The target was a bacterial protein region annotated as a DNA polymerase beta domain. Its binding site combined a helix bearing hydrophobic and charged side chains with the preceding loop, a neighbouring strand and the end of another helix.

Target sequence: MAERKSTNKLSATKAKQDSLETMLQSLKESLPELQARYGVKSLGIFSSYVHGQQKKGSDLDLLVEFNEQAPVTLVGFVRLERELGKVVGRKVDLVERDTLKPVIGKRILEELIPV

Starting antibody Fv: VH: QVQLVQSGAEVKKPGSSVKVSCKASGGNIRDLILSWVRQAPGQGLEWMGWIVLENGKTNYAQKFQGRVIITADESSNTAYMELNSLKSEDTAVYYCAKIRFDLGSSSYYSDDDFLDIWGQGTMVTVSS VL: DIVLTQTPLSLPVSLGDQASISCRSSQSLLDGNGNTYLHWYLQKPGQSPKLLIYKVSNRYSGVPDRFSGSGSGTDFTLKISRVEAEDLGVYFCSQSLKINSGTFGAGTKLELK

Residues were numbered sequentially along each chain, not by an antibody scheme. All structures and effects on binding were computed, not measured. Each variant was built on and compared with the best design so far, termed the reference.

## Heavy-chain Ser105Asp

Ser105, in CDR-H3, had no stable contact with the target. The Ser105Asp variant was predicted to bind about as well as the reference and was not retained. The aspartate also found no steady partner, which probably explained the indifference.

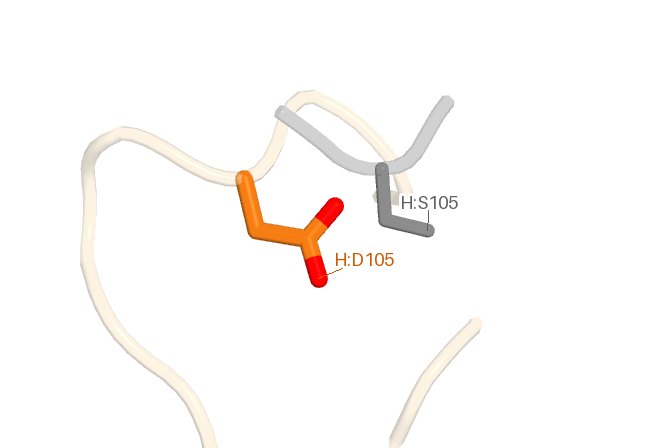
Heavy-chain Ser105Asp, with the old binder superposed on the new pose and no target residue near enough to draw; close-ups show old side chains in gray, new ones in orange and target residues in blue. Dashes in these pictures mark polar contacts in a single prediction; the text goes by what most predictions agree on, which may be fewer bonds.

## Heavy-chain Phe101Trp/Leu103Gln

Phe101 lay against target Val75, and Leu103 against target Arg82. Predicted affinity following the replacements was essentially unchanged, and neither was kept. Trp101 reached target Val75, Val78 and Arg82, whereas Gln103 lost contact. The larger ring may have offset the missing leucine packing.

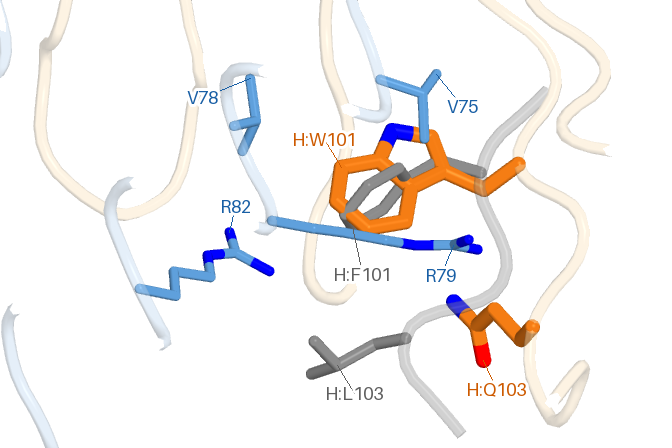
Heavy-chain Phe101Trp/Leu103Gln with target Val75, Val78, Arg79 and Arg82.

## Heavy-chain Asp102Tyr/Asp112Leu

Asp102 had no steady target contact, and Asp112 only grazed target Val75. Introduced into the reference, the pair produced a loss in predicted binding and was dropped. The variant could not be placed reliably on the target. Removing these acids may have altered the shape of CDR-H3 or its attraction to nearby target arginines.

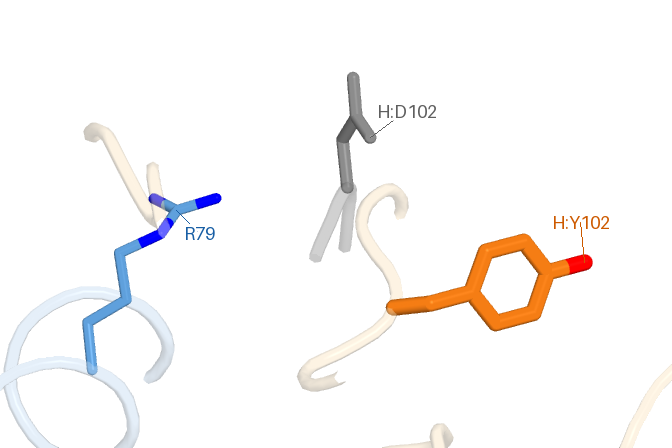
Heavy-chain Asp102Tyr beside target Arg79, with the variant superposed on the earlier pose.

## Heavy-chain Ser105Ala/Asp112Trp

Ser105 was free of stable contacts, while Asp112 sat at the edge of target Val75. This variant was a weaker predicted binder than the reference and was discarded. Its pose was also uncertain. Both variants with a hydrophobic residue at 112 had fared poorly, suggesting a role for that aspartate, although neither isolated it.

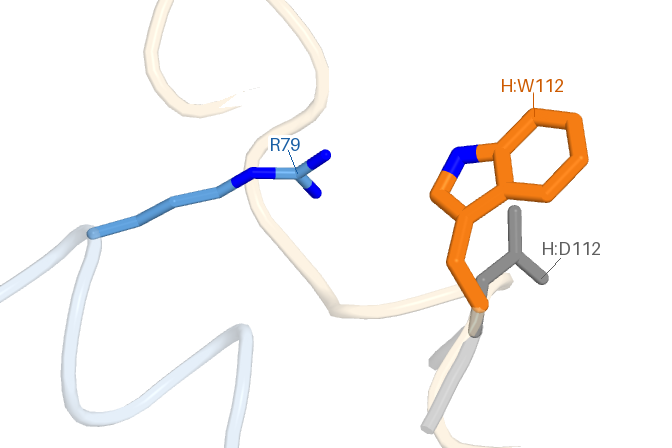
Heavy-chain Asp112Trp with target Arg79.

## Heavy-chain Ile33Pro/light-chain Ile99Met

Heavy-chain Ile33 rested on target Val78, and light-chain Ile99 on target Leu74 and Phe77. Computed affinity turned out about the same, and the reference stood. Met99 additionally reached target Thr73 and Glu96 and formed a backbone hydrogen bond with Val72, but Pro33 only brushed target Leu74. A gain on one chain may have cancelled a loss on the other.

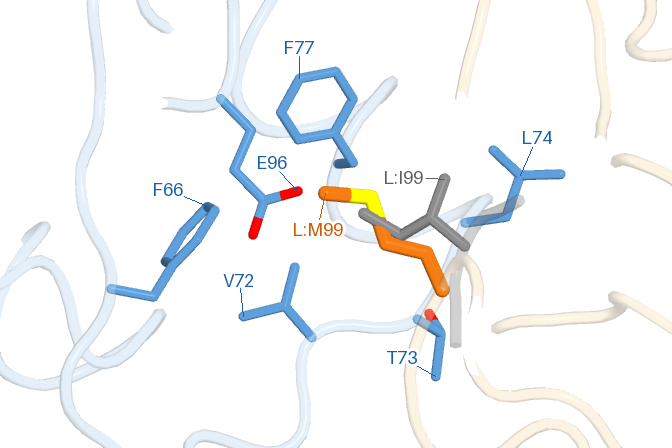
Light-chain Ile99Met with target Val72, Thr73, Leu74, Phe77 and Glu96.

## Heavy-chain Ser106Asp/Tyr108Glu

Ser106 had no lasting contact, and Tyr108 leaned on target Arg37. Together the replacements produced a gain in predicted binding, and the variant became the reference. Neither new residue held a steady contact, so direct interactions did not explain the result. Longer-range attraction to the site's arginines was possible, though the earlier acid at 105 had made no difference.

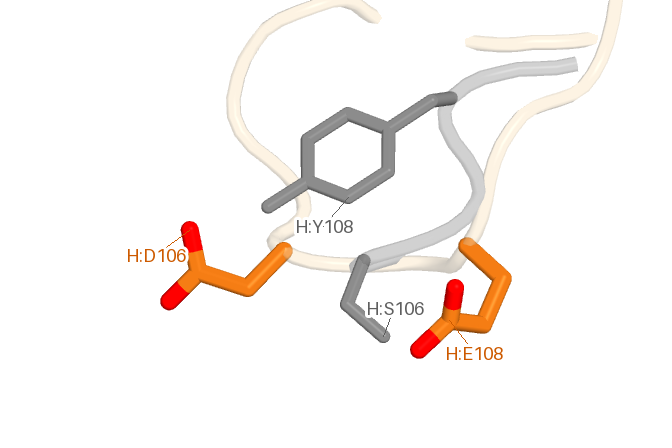
Heavy-chain Ser106Asp/Tyr108Glu, with the old binder superposed on the new pose and no target residue within drawing range.

## Heavy-chain Phe101Tyr/light-chain Gly32Ile

Heavy-chain Phe101 contacted target Val75, while light-chain Gly32 scarcely touched target Gln69. The variant was a stronger predicted binder than the reference and replaced it. Tyr101 packed against target Val75 and Arg79, and Ile32 against target Tyr38 and Ala70. Heavy-chain Asn55 also gained a hydrogen bond to target Glu81. The added packing plausibly helped, but the credit could not be divided.

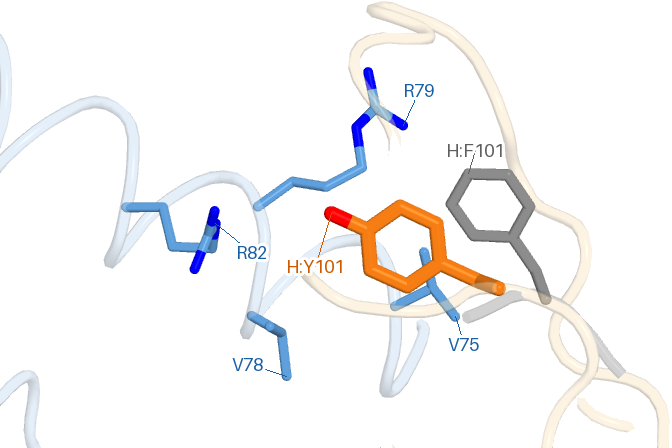
Heavy-chain Phe101Tyr with target Val75, Val78, Arg79 and Arg82.

## Heavy-chain Asp113Phe

Asp113 lay against target Val75. Predicted affinity following Asp113Phe was much lower, and the replacement was rejected. No dependable pose emerged. Despite the hydrophobic neighbour, the position may have lacked room for a ring, or the aspartate may have supported the loop's conformation.

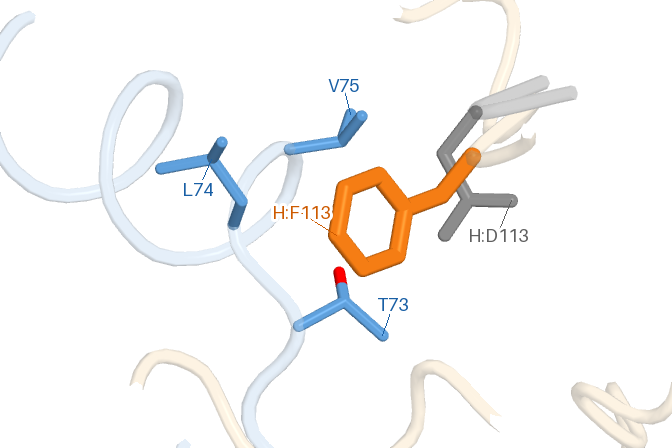
Heavy-chain Asp113Phe with target Thr73, Leu74 and Val75.

## Light-chain Ile32Gly/Arg59Leu

Ile32 packed against target Tyr38 and Ala70, whereas Arg59 had no stable contact. The pair produced a loss in modelled binding and was not adopted. The restored glycine only skimmed target Pro71, and Leu59 remained unengaged. Loss of the isoleucine packing was the likelier cause, although an indirect effect of Arg59Leu could not be excluded.

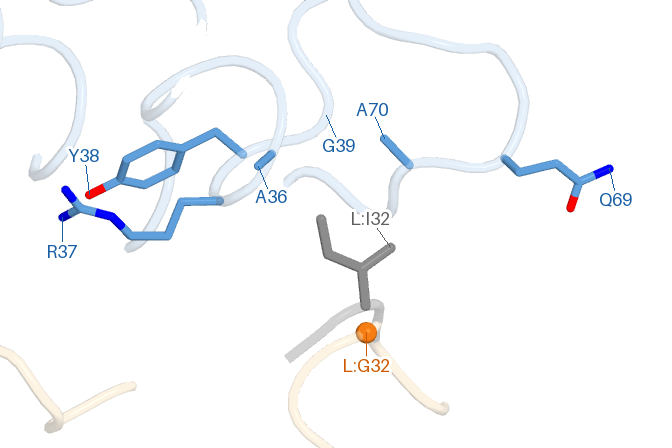
Light-chain Ile32Gly with target Tyr38, Gln69, Ala70 and their neighbours.

## Heavy-chain Asp111Ile/light-chain Tyr37Leu

Heavy-chain Asp111 formed a salt bridge with target Arg79, and light-chain Tyr37 rested on target Thr73. The variant was predicted to bind more weakly than the reference and was set aside. Ile111 met target Val75 in place of the salt bridge. Leu37 still touched target Thr73, but light-chain Leu97 lost its backbone hydrogen bond to that residue. The new hydrophobic contacts apparently did not repay the polar losses.

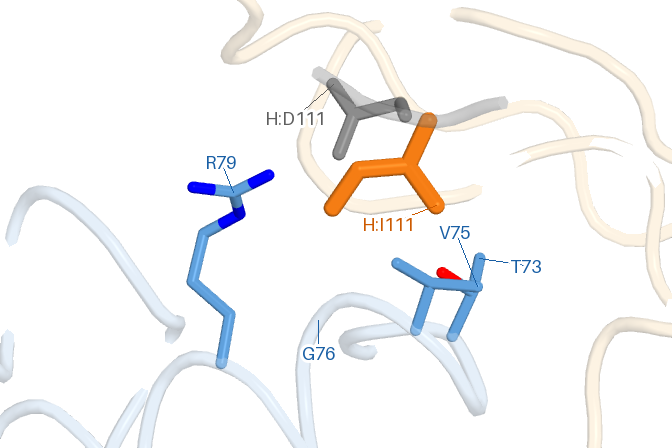
Heavy-chain Asp111Ile with target Thr73, Val75, Gly76 and Arg79.

## Heavy-chain Glu54Gln/Asp113Arg

Glu54 was paired with target Arg82 in a salt bridge, and Asp113 contacted target Val75. Computed affinity turned out far lower, and both replacements were discarded. The binding geometry was left unresolved. Neutralising Glu54 and adding a positive charge probably suited the basic helix poorly, and arginine, like phenylalanine, may have been too large for position 113.

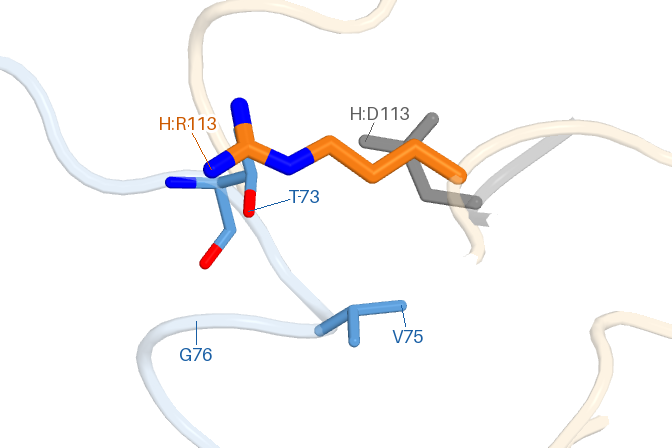
Heavy-chain Asp113Arg with target Thr73, Val75 and Gly76, the variant superposed on the earlier pose.

## Light-chain Ile99Tyr

Ile99, in CDR-L3, packed against target Leu74 and Phe77 and shared a backbone hydrogen bond with target Val72. Introduced into the reference, Ile99Tyr produced a large gain in predicted binding and was carried forward. Tyr99 kept those contacts, extended to target Thr73 and Glu96, and hydrogen-bonded to Glu96. Light-chain Lys98 also gained a salt bridge to that glutamate. Tyrosine seemed to suit a hydrophobic patch with an acidic rim, offering a hydrogen-bond donor that methionine had lacked.

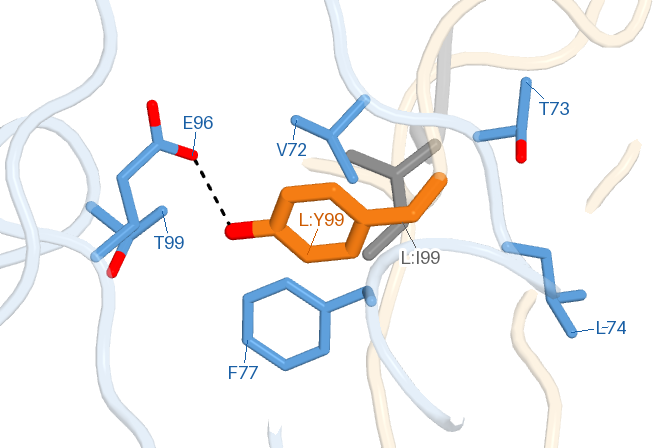
Light-chain Ile99Tyr with target Val72, Thr73, Leu74, Phe77, Glu96 and Thr99.

## Heavy-chain Asp111Ser/light-chain Tyr99Trp

Heavy-chain Asp111 held the salt bridge to target Arg79, and light-chain Tyr99 spanned target Leu74, Phe77 and Glu96. This variant was a much weaker predicted binder than the reference and was not kept. Trp99 preserved the tyrosine's contacts, including a hydrogen bond to target Glu96, and added packing on target Val72 and Thr99. Ser111 lost contact, and heavy-chain Ser110 lost its backbone hydrogen bond to target Arg79. Weaker anchoring at Arg79 was a likely cause, though the bulkier tryptophan may have contributed.

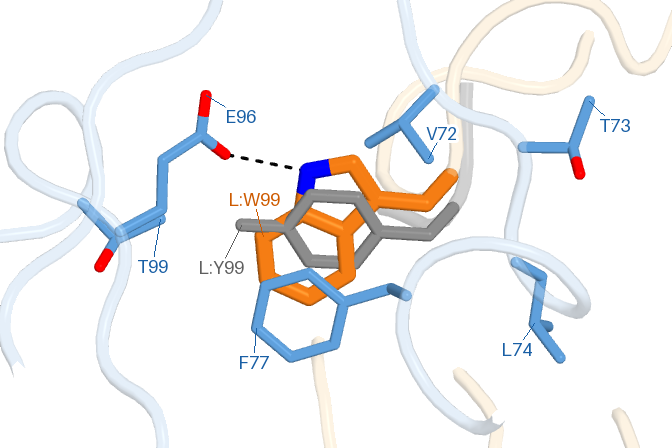
Light-chain Tyr99Trp with target Val72, Thr73, Leu74, Phe77, Glu96 and Thr99.

## Heavy-chain Leu115Phe/light-chain Asp31Asn

Heavy-chain Leu115 had no steady target contact, and light-chain Asp31 lightly touched target Pro71 and Thr73. Predicted affinity was about unchanged, so the reference remained. Phe115 stayed unengaged, while Asn31 hydrogen-bonded to the backbone of target Pro71. Such a peripheral bond may have gained little over hydrogen bonding to water.

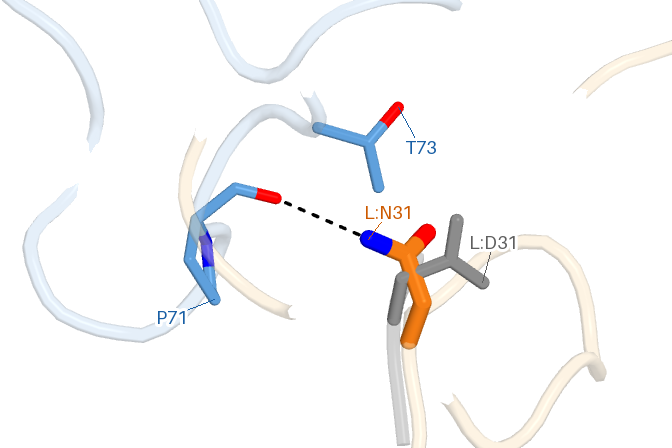
Light-chain Asp31Asn with target Pro71 and Thr73.

## Heavy-chain Ile99Gly/light-chain Tyr99Gly

Both residues packed against target Leu74, and the tyrosine also engaged target Thr73, Phe77 and Glu96. The replacements produced a large loss in predicted binding and were rejected. The heavy-chain glycine made no stable contact, and the light-chain glycine kept only the backbone bond to target Val72. Salt bridges from heavy-chain Glu54 and light-chain Lys98 also disappeared. Removing both side chains probably hollowed out the hydrophobic centre of the interface.

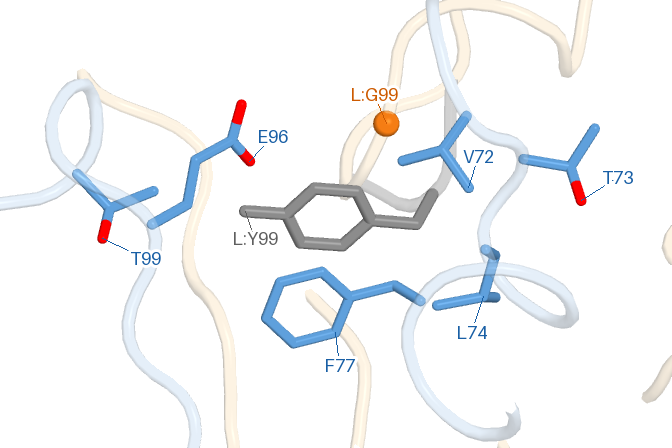
Light-chain Tyr99Gly with target Val72, Thr73, Leu74, Phe77, Glu96 and Thr99.

## Final design and target preferences

The best design carried heavy-chain Phe101Tyr/Ser106Asp/Tyr108Glu and light-chain Gly32Ile/Ile99Tyr. It was predicted to bind far better than the starting antibody, with a confidently modelled interface.

Final sequence: VH: QVQLVQSGAEVKKPGSSVKVSCKASGGNIRDLILSWVRQAPGQGLEWMGWIVLENGKTNYAQKFQGRVIITADESSNTAYMELNSLKSEDTAVYYCAKIRYDLGSDSEYSDDDFLDIWGQGTMVTVSS VL: DIVLTQTPLSLPVSLGDQASISCRSSQSLLDINGNTYLHWYLQKPGQSPKLLIYKVSNRYSGVPDRFSGSGSGTDFTLKISRVEAEDLGVYFCSQSLKYNSGTFGAGTKLELK

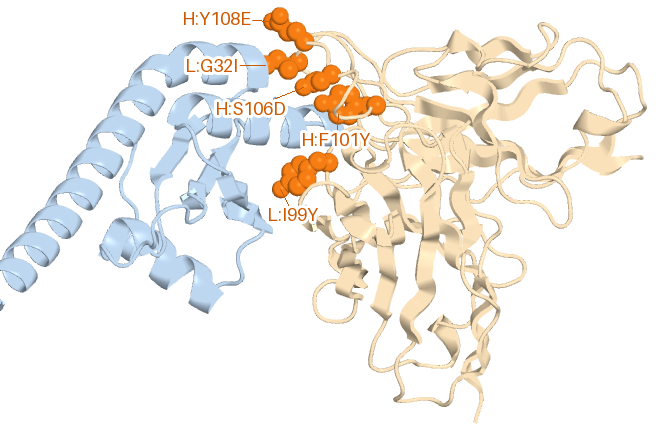
The final complex, with the target in pale blue, the binder in pale orange and side chains differing from the start as orange spheres.

The predictions favored hydrophobic cover for target Leu74, Val75, Phe77 and Val78, supplied by heavy-chain Ile33, Trp50, Ile99 and Tyr101 and by light-chain Tyr99. The last gave the clearest individual gain, combining ring packing with a hydrogen bond to target Glu96. Light-chain Tyr37 and Leu97 held the adjoining target Thr73.

Around this centre, the models favored complementary charges. Heavy-chain Glu54 and Asp111 paired with target Arg82 and Arg79, heavy-chain Lys57 with target Glu81 and Asp93, and light-chain Lys98 with target Glu96. The backbones of heavy-chain Glu108 and Ser110 also bonded to target Arg79.

The predictions disfavored bulky residues at heavy-chain 113. On the less direct evidence of paired replacements, they also disfavored removing the acids at heavy-chain 111 and 112 or stripping the side chains around target Leu74. Additional contacts did not reliably raise predicted affinity, particularly when a salt bridge was lost alongside them.